The target was an antitoxin of the YwqK toxin-antitoxin family from Nocardioidaceae, or possibly one domain of that protein. Its binding site was formed mainly by strands and loops, and the starting design was a helical minibinder of 73 residues. All structures and binding effects described here were predicted by computation, and none was measured.

Target sequence: MTEPRLVPDSELDFDEDLVFTDGGKPFTGVAFEESAIRGRSEVTYRDGLQDGPARDWYPSGVLKGESWHVQGVPHGPAREYDESGKLREEATYSHGVRVLLRVLDDEGRIVREERIDPNGEAAQVLNRMRREYEWDEPTDR

Starting binder sequence: MKKKKISKELVRELGRYIGREEIIEFLAQFKAVETLEELEELFEEFKKVFSGIPEESLERIYELLLEAFEAAQ

Here is the predicted structure of the unmutated complex.
Amino acid sequence: MTEPRLVPDSELDFDEDLVFTDGGKPFTGVAFEESAIRGRSEVTYRDGLQDGPARDWYPSGVLKGESWHVQGVPHGPAREYDESGKLREEATYSHGVRVLLRVLDDEGRIVREERIDPNGEAAQVLNRMRREYEWDEPTDR
Amino acid sequence: MKKKKISKELVRELGRYIGREEIIEFLAQFKAVETLEELEELFEEFKKVFSGIPEESLERIYELLLEAFEAAQ
């Protein structure tokens, strides 16, 4: 069993194709950064591309956001929280296209919901990406 | 004039919401910006194309773009 490499973000570089490297080799693992002002962040890479979860926290240690990528493309849920830990936005990305957005109020009620227009330009992009990349579709909530 | 240096933080902030190919294309446009007015126009177009980015993230992205722009002056 191999534990993921966990390295400071400062060890990574990137090229013009946005491939992240450690010592000139495409990085696989988790890169982290800590700041007293912005808090901690963690980003998961595979072969130099974002792949898997990314998370960030407020300086207080409360989760601020989380998202998922496949091969450098947003794919899966994306959640944003306020400093009290309440969920404020929940989106679903598929093949780089936001297919669902929900905005919540202080009581956790959905006050805005946006779904992709199946006849719009974003749906055309989504359909092209689906033909190129055979990734499992994210589950709506 | 110096070339604009793209920070790792800028790439990561963009990458939270935008796919790699779109980021590459956007950064190519940013590298061609020569004036503050052009930067502001590019950023307004960015916000129209990529709706739904949280305001805090938009503010940070703009700060990072501006830092790179000013450093290249």
């Amino acid at each position: 069993m191999t534990e993921p490499r966990l390295v400071p973000d400062s060890e990574l570089d990137f090229d013009e194709d946005l491939v992240f490297t450690d010592g000139g080799k495409p990085f696989t693992g988790v890169a982290f950064e800590e700041s007293a002002i912005r808090g901690r962040s963690e980003v998961t890479y595979r072969d130099g591309l974002q792949d898997g979860p990314a998370r960030d926290w407020y300086p207080s240690g409360v989760l601020k956001g989380e998202s998922w990528h496949v091969q450098g493309v947003p794919h899966g849920p994306a959640r944003e929280y306020d400093e009290s830990g309440k969920l404020r936005e929940e989106a679903t990305y598929s093949h780089g296209v936001r297919v669902l957005l929900r905005v919540l109020d202080d009581e956790g009620r959905i006050v805005r919901e946006e779904r992709i227009d199946p006849n719009g330009e974003a749906a055309q992009v989504l359909n092209r990406m689906r033909r190129e990349y055979e990734w499992d579709e994210p589950t709506d909530r | 004039m110096k070339k604009k240096k793209i920070s790792k933080e800028l790439v990561r902030e963009l990458g939270r919401y935008i796919g790699r190919e779109e980021i590459i294309e956007f950064l190519a446009q940013f590298k061609a910006v020569e004036t503050l007015e052009e930067l502001e126009e590019l950023f307004e177009e960015f916000k129209k194309v990529f709706s739904g980015i949280p305001e805090e993230s938009l503010e940070r992205i703009y700060e990072l773009l501006l830092e790179a722009f000013e450093a290249a002056q």

The site combined a hydrophobic patch (Phe14, Leu18 and Phe20) with acidic residues (Asp9, Glu33, Asp56 and Glu80) and basic ones (Arg38, Lys64 and Arg98). The binder engaged it chiefly through its first two helices, with further contacts from the fourth. Each variant was made by swapping residues in the best binder so far, called the current lead, and was compared with it.

For the binder carrying p.Val11Leu, predicted association with the target was on par with the current lead. In the first helix, leucine rested against the same target residues as valine had, Phe14, Leu18 and Phe20, while binder Ile6 lost contact with Phe14. The patch apparently accepted a larger aliphatic side chain without rewarding it, and valine was retained.

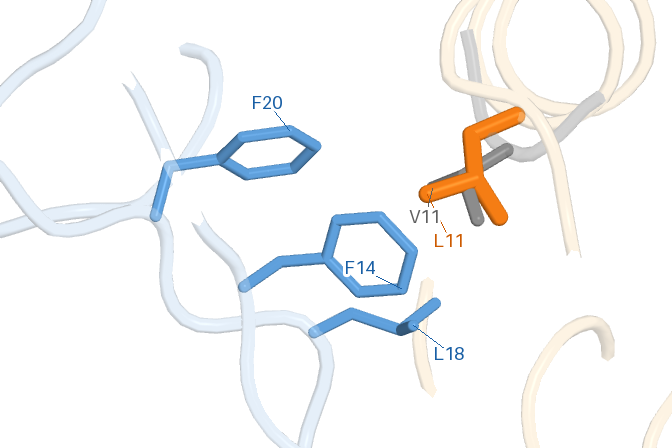
The p.Val11Leu swap beside target Phe14, Leu18 and Phe20, with the old side chain in gray, the new one in orange and target residues in blue. Here and below, any dashes link polar atoms that lie close in one sampled model; the text counts only contacts that most of the models share.

The binder bearing p.Arg12Glu was predicted to stick to the target as well as the current lead. Arg12, also in the first helix, had formed salt bridges with target Asp9 and Glu33 and leaned on Val43. Glutamate placed a negative charge near those same acids but found a contact with Phe20. This contact may have offset the repulsion, and the salt bridges seemed dispensable. The swap was not kept.

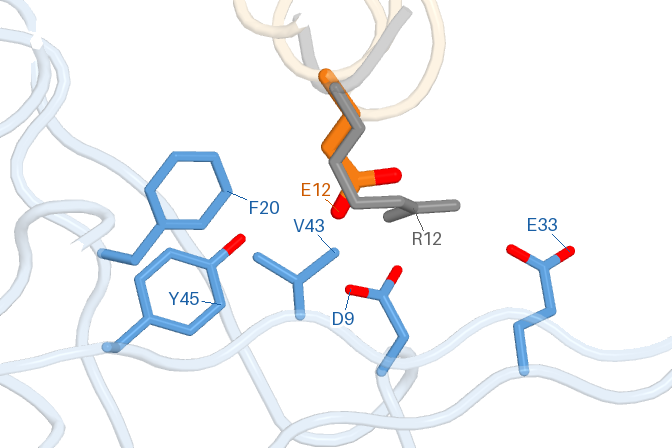
The p.Arg12Glu swap with target Asp9, Phe20, Glu33, Val43 and Tyr45.

With p.Tyr17Phe, the binder likely ranked alongside the current lead. This first-helix tyrosine had only grazed target Pro74, Glu80 and Tyr93, and phenylalanine was similarly marginal near Pro74, Tyr93 and Gly96. Binder Arg16 lost its salt bridge to target Asp56. The tyrosine hydroxyl appeared to contribute little, and the lead was unchanged.

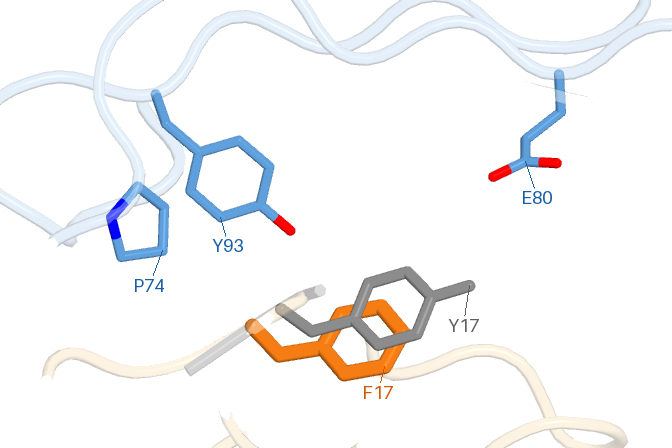
The p.Tyr17Phe swap with target Pro74, Glu80 and Tyr93.

The affinity predicted for p.Glu56Leu showed no real departure from the current lead. Binder Glu56, in the fourth helix, had paired with target Lys64, whereas leucine made no lasting contact with the target. Exposed salt bridges often yield little because water solvates the separated charges well, which may have been the case here. Glutamate stayed.

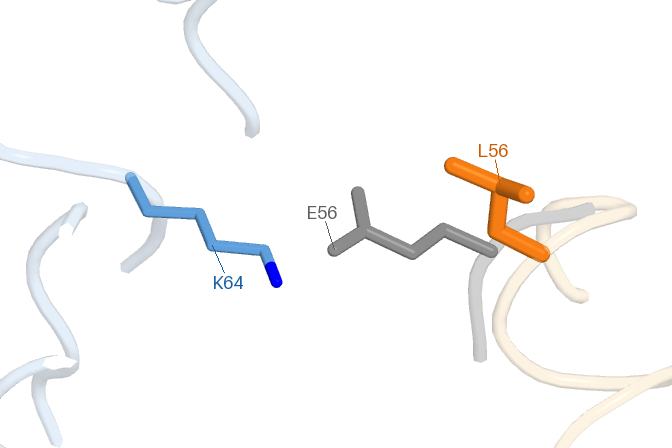
The p.Glu56Leu swap beside target Lys64.

For the variant with p.Lys8Ile, computed association was comparable to that of the current lead. In the first helix, Lys8 had hydrogen-bonded to the backbone of target Asp9 and Leu12 while lying against Phe14 and Phe20. Isoleucine gave up the hydrogen bonds and nestled against Asp9 and Phe20. Binder Arg12 meanwhile gained hydrogen bonds to target Ser41 and the Ala31 backbone, possibly compensating. The swap was not adopted.

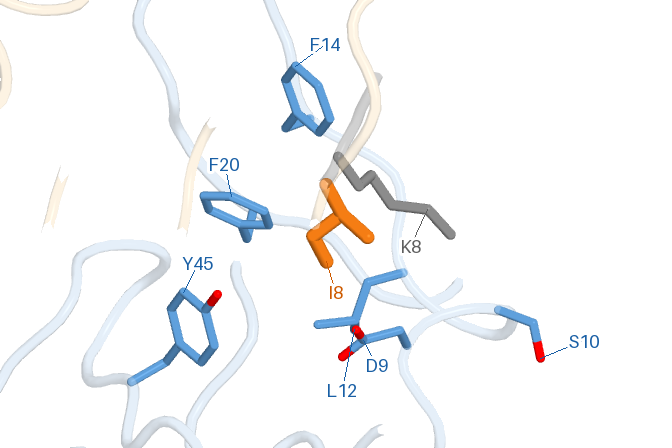
The p.Lys8Ile swap with target Asp9, Leu12, Phe14 and Phe20.

The binder bearing p.Arg12Ala and p.Glu21Ser was predicted to stick far worse than the current lead. It adopted a different pose, with no stable target contact at Ala12. Position 21, in the second helix, went from brushing target Tyr133 to brushing Val43. Since glutamate had been tolerated at position 12, lost salt bridges were an insufficient explanation. Lost side-chain bulk may have mattered, but the serine could also have been responsible. Both swaps were discarded.

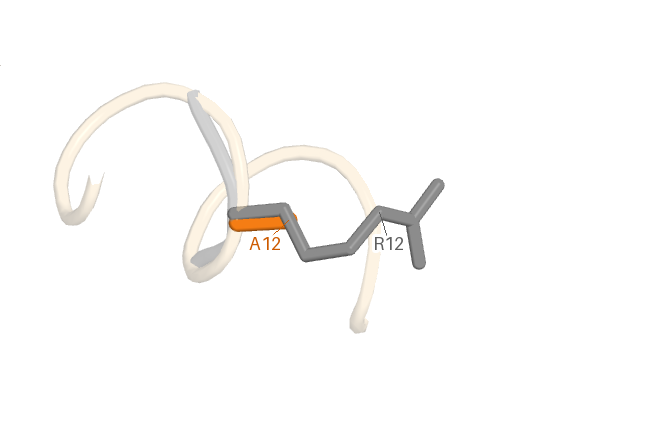
The p.Arg12Ala swap, with the earlier binder superimposed on the new pose and no target residue near enough to be drawn.

With p.Ile6Glu and p.Arg20Tyr, the binder was predicted to rank far below the current lead. Ile6, in the loop before the first helix, had lain against target Phe14, which glutamate scarcely reached. In the second helix, Tyr20 preserved the backbone hydrogen bond to target Gly72 and the contact with Leu49, and also leaned on Gly72. However, it lacked arginine's hydrogen bond to the Asp17 backbone and its contact with Leu18. Either swap could have loosened the hold on the hydrophobic patch, and neither was kept.

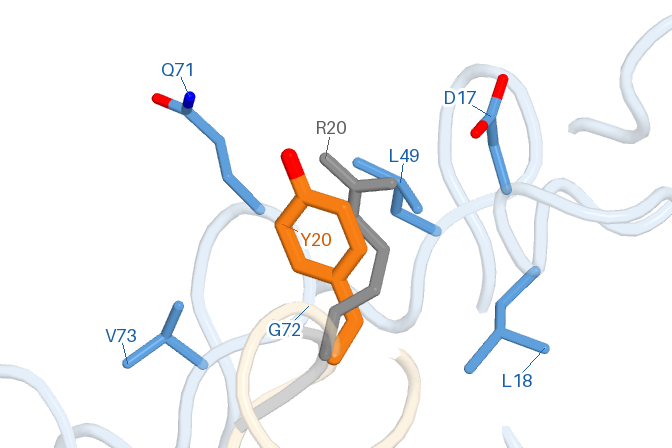
The p.Arg20Tyr swap with target Asp17, Leu18, Leu49 and Gly72.

Predicted affinity with p.Glu9Arg was essentially that of the current lead. Binder Glu9, in the first helix, had formed a salt bridge with target Arg38. Arginine paired with target Glu33 instead and lay against Arg38 despite their like charges, while binder Glu56 lost its bridge to Lys64. With both an acid and a base in reach, this position could apparently accommodate either charge. The lead stood.

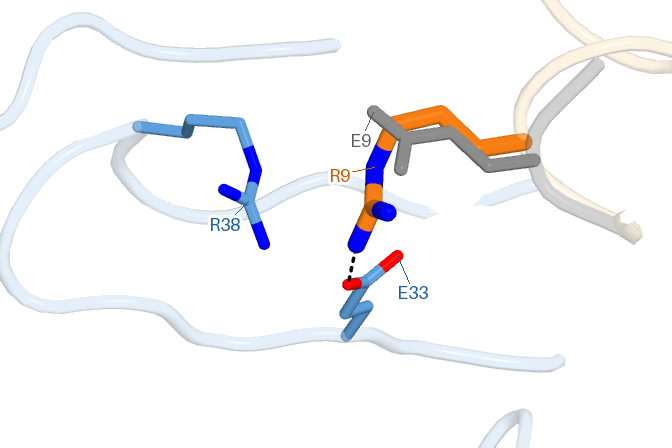
The p.Glu9Arg swap with target Glu33 and Arg38.

When p.Arg12Glu and p.Tyr17Phe were combined, modelled association was on par with the current lead. Glu12 again traded the salt bridges to target Asp9 and Glu33 for a contact with Phe20, and Phe17 remained at the fringe of Pro74 and Tyr93. Binder Ile6 and Arg20 lost their respective contacts with Phe14 and Leu49. The pair thus behaved as each swap had alone and was set aside.

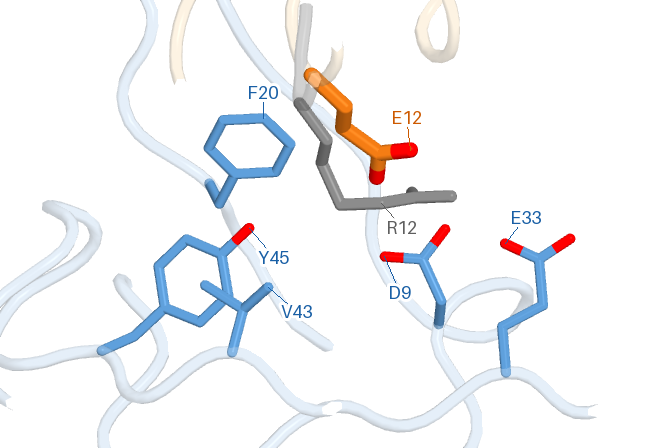
The p.Arg12Glu swap in the double variant, with target Asp9, Phe20, Glu33, Val43 and Tyr45.

The binder bearing p.Gly52His was predicted to stick better than the current lead. Gly52, in a binder loop, had been only marginally in contact with target Arg98, whereas histidine settled against both Tyr93 and Arg98. A flat, polar ring suits aromatic and guanidinium neighbours, and the added contact probably accounted for the gain. It came despite the loss of salt bridges from binder Arg16 to target Asp56 and from binder Glu56 to target Lys64. This variant became the current lead.

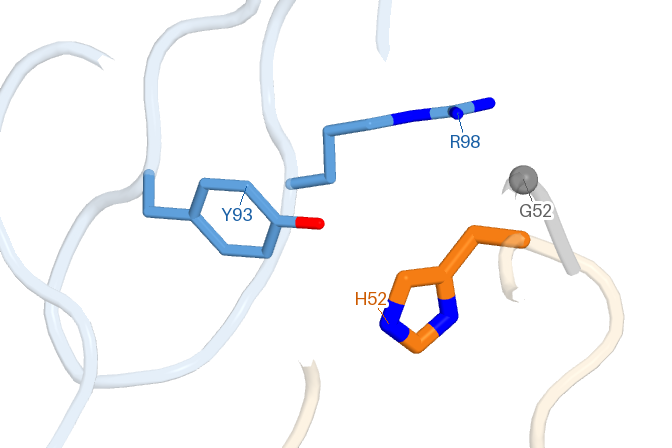
The p.Gly52His swap with target Tyr93 and Arg98.

With p.Ile24Tyr, the binder likely ranked far below the current lead in affinity. Ile24, in the second helix, had fitted against target Asp17 and Leu18, while tyrosine merely skimmed Glu16 and Leu18. The large, rigid ring presumably could not sit where the compact aliphatic side chain had. Isoleucine was retained.

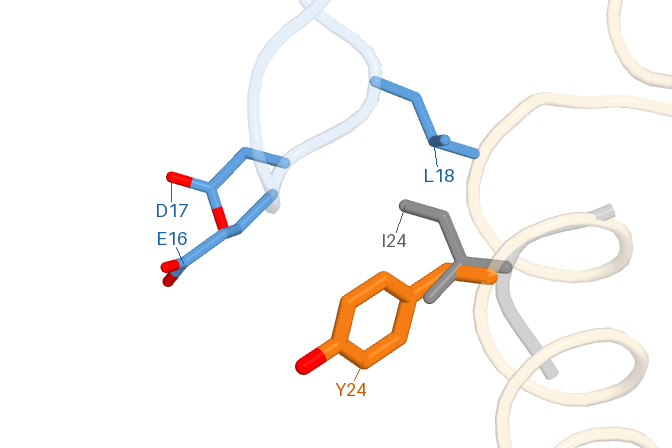
The p.Ile24Tyr swap with target Glu16, Asp17 and Leu18.

Predicted affinity for p.Lys8Ala with p.Arg12Ser showed a steep decline from the current lead. In that lead, binder Lys8 made its backbone hydrogen bonds and phenylalanine contacts and also a salt bridge to target Asp9, while Arg12 paired with Asp9 and Glu33. Ala8 only grazed Phe14, and Ser12 only grazed Val43. A restored bridge from binder Arg16 to target Asp56 did not make up the loss. Each position had earlier tolerated a sizeable replacement, so shortening these neighbours on the helix probably removed too much contact, although their shares could not be separated. Neither swap was kept.

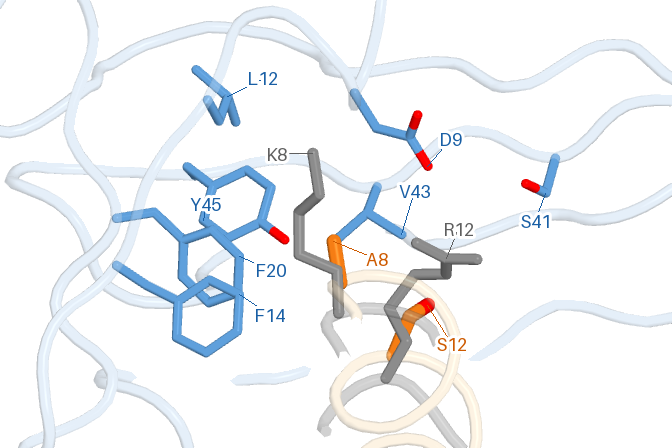
The p.Lys8Ala and p.Arg12Ser swaps with target Asp9, Leu12, Phe14, Phe20, Ser41 and Val43.

For the binder carrying p.Arg16Lys, computed association matched the current lead. Arg16, in the first helix, had formed a salt bridge with target Glu80, whereas lysine made only glancing contact with Pro74 and Tyr93. That bridge therefore seemed to add little, and the lead remained as it was.

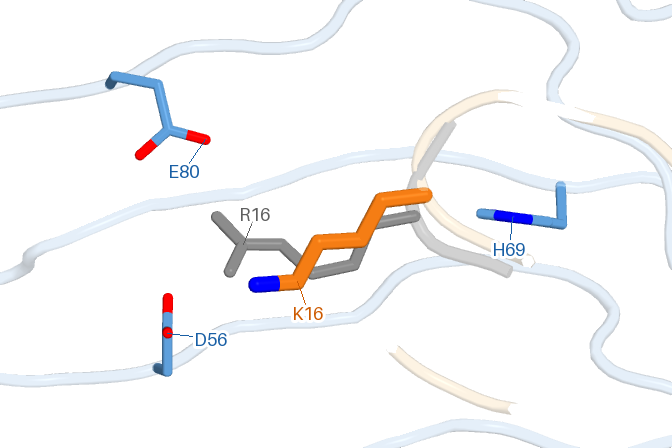
The p.Arg16Lys swap with target Asp56, His69 and Glu80.

The binder bearing p.Lys8His and p.Arg16Lys was predicted to stick better than the current lead. His8 gave up lysine's salt bridge but kept the hydrogen bonds to the backbone of target Asp9 and Leu12, and it lay against Asp9, Phe14 and Phe20. Position 16 switched its salt bridge from target Glu80 to Asp56. Elsewhere, binder Arg12 gained a hydrogen bond to Ser41, binder Glu9 came against Arg38 and near the like charge of Glu33, and binder His52 lost contact with Arg98.

Because p.Arg16Lys alone had been neutral on the same lead, the gain probably arose from histidine or from the combination. An imidazole can donate hydrogen bonds while presenting a ring to nearby phenylalanines, which would suit this part of the site. Both swaps were carried forward in the new lead.

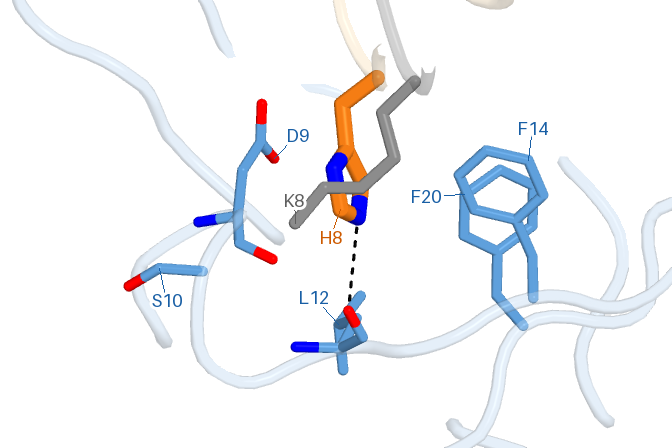
The p.Lys8His swap with target Asp9, Leu12, Phe14 and Phe20.

With p.Glu9Lys and p.Tyr17Leu, the binder was predicted to rank far below the current lead. Binder Glu9 had been paired with target Arg38, and Tyr17 had lightly brushed Pro74, Glu80, Tyr93 and Gly96. The variant could not be placed reliably on the target, so its contacts offered no explanation. A positive charge at position 9 and phenylalanine at position 17 had each been tolerated in the starting design, which left loss of the ring as a possible but untested cause. Both swaps were dropped.

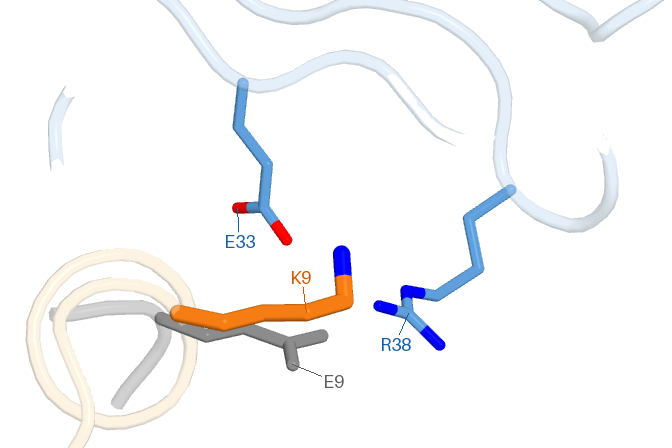
The p.Glu9Lys swap with target Glu33 and Arg38.

The affinity computed for p.His8Glu with p.Arg60Trp fell far short of the current lead. Glu8 still touched target Asp9 and Phe14, but lost histidine's backbone hydrogen bonds and its Phe20 contact, and set a negative charge beside Asp9. In the fourth helix, Trp60 lay against target Arg38, where arginine had presented a like charge, while binder Glu9 lost its salt bridge to Arg38. Isoleucine had been tolerated at position 8 without the hydrogen bonds, so repulsion or the lost Phe20 contact seemed likelier causes, though tryptophan may also have interfered. The lead was retained.

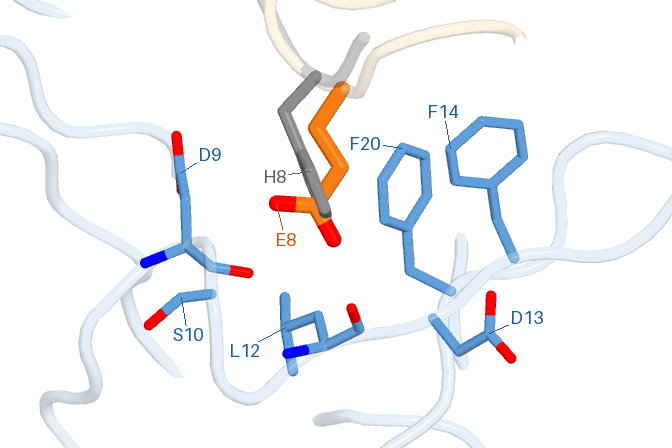
The p.His8Glu swap with target Asp9, Leu12, Phe14 and Phe20.

For the binder carrying p.Ile24Val, predicted association was level with the current lead. Valine preserved isoleucine's contacts with target Asp17 and Leu18 and also met Glu16. Together with the tyrosine result, this suggested that the position suited a compact, branched side chain. The swap was not adopted.

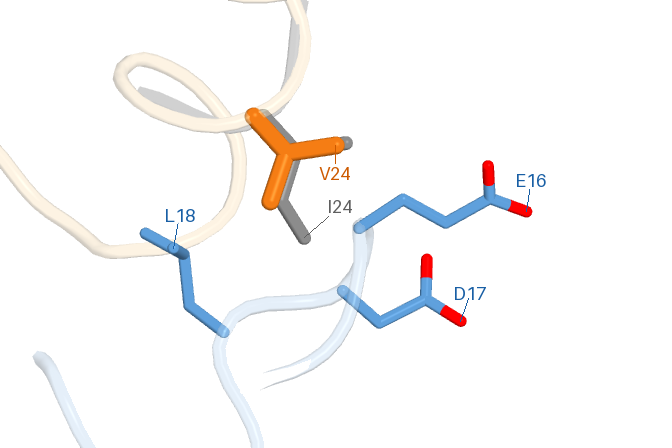
The p.Ile24Val swap with target Glu16, Asp17 and Leu18.

The best design overall therefore carried p.Lys8His, p.Arg16Lys and p.Gly52His. It was predicted to bind far better than the starting design, and its interface was modelled with confidence.

Final binder sequence: MKKKKISHELVRELGKYIGREEIIEFLAQFKAVETLEELEELFEEFKKVFSHIPEESLERIYELLLEAFEAAQ

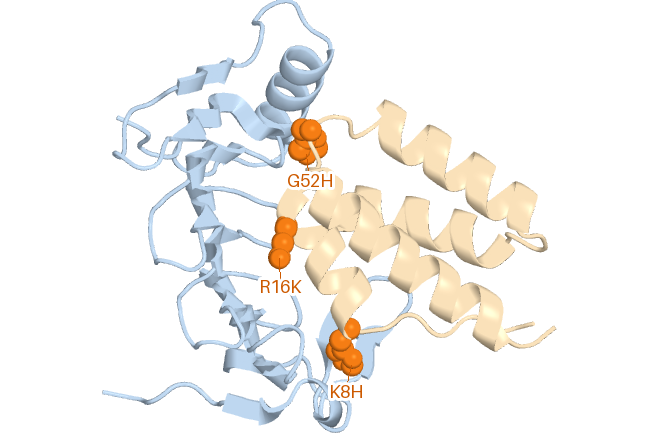
The final complex, with the target in pale blue, the binder in pale orange and side chains that differ from the start as orange spheres.

Taken together, the predictions favored a binder that covered the target's Phe14, Leu18 and Phe20 with aliphatic side chains: Ile6, valine or leucine at position 11, Ile23, and isoleucine or valine at position 24. They favored histidine at binder position 8, accompanied by Lys16, where it joined backbone hydrogen bonding to contact with the phenylalanines. Histidine was also preferred to glycine at position 52, against target Tyr93. Binder Arg20 linked the target's Asp17 backbone, Leu18 and Leu49, and backbone hydrogen bonds from binder Gly15 to His69 and from Arg20 to Gly72 completed the interface. Position 12 appeared to need a reasonably long side chain more than a particular charge, and individual salt bridges from binder positions 9, 12, 16 and 56 seemed expendable.

The clearest feature to avoid was tyrosine at binder position 24. Small residues at positions 8 and 12, an acid at position 6 or 8, and replacement of Arg20 or of the ring at position 17 were also disfavored in the predictions, although each was seen only in a double swap and remained unproven as an individual cause.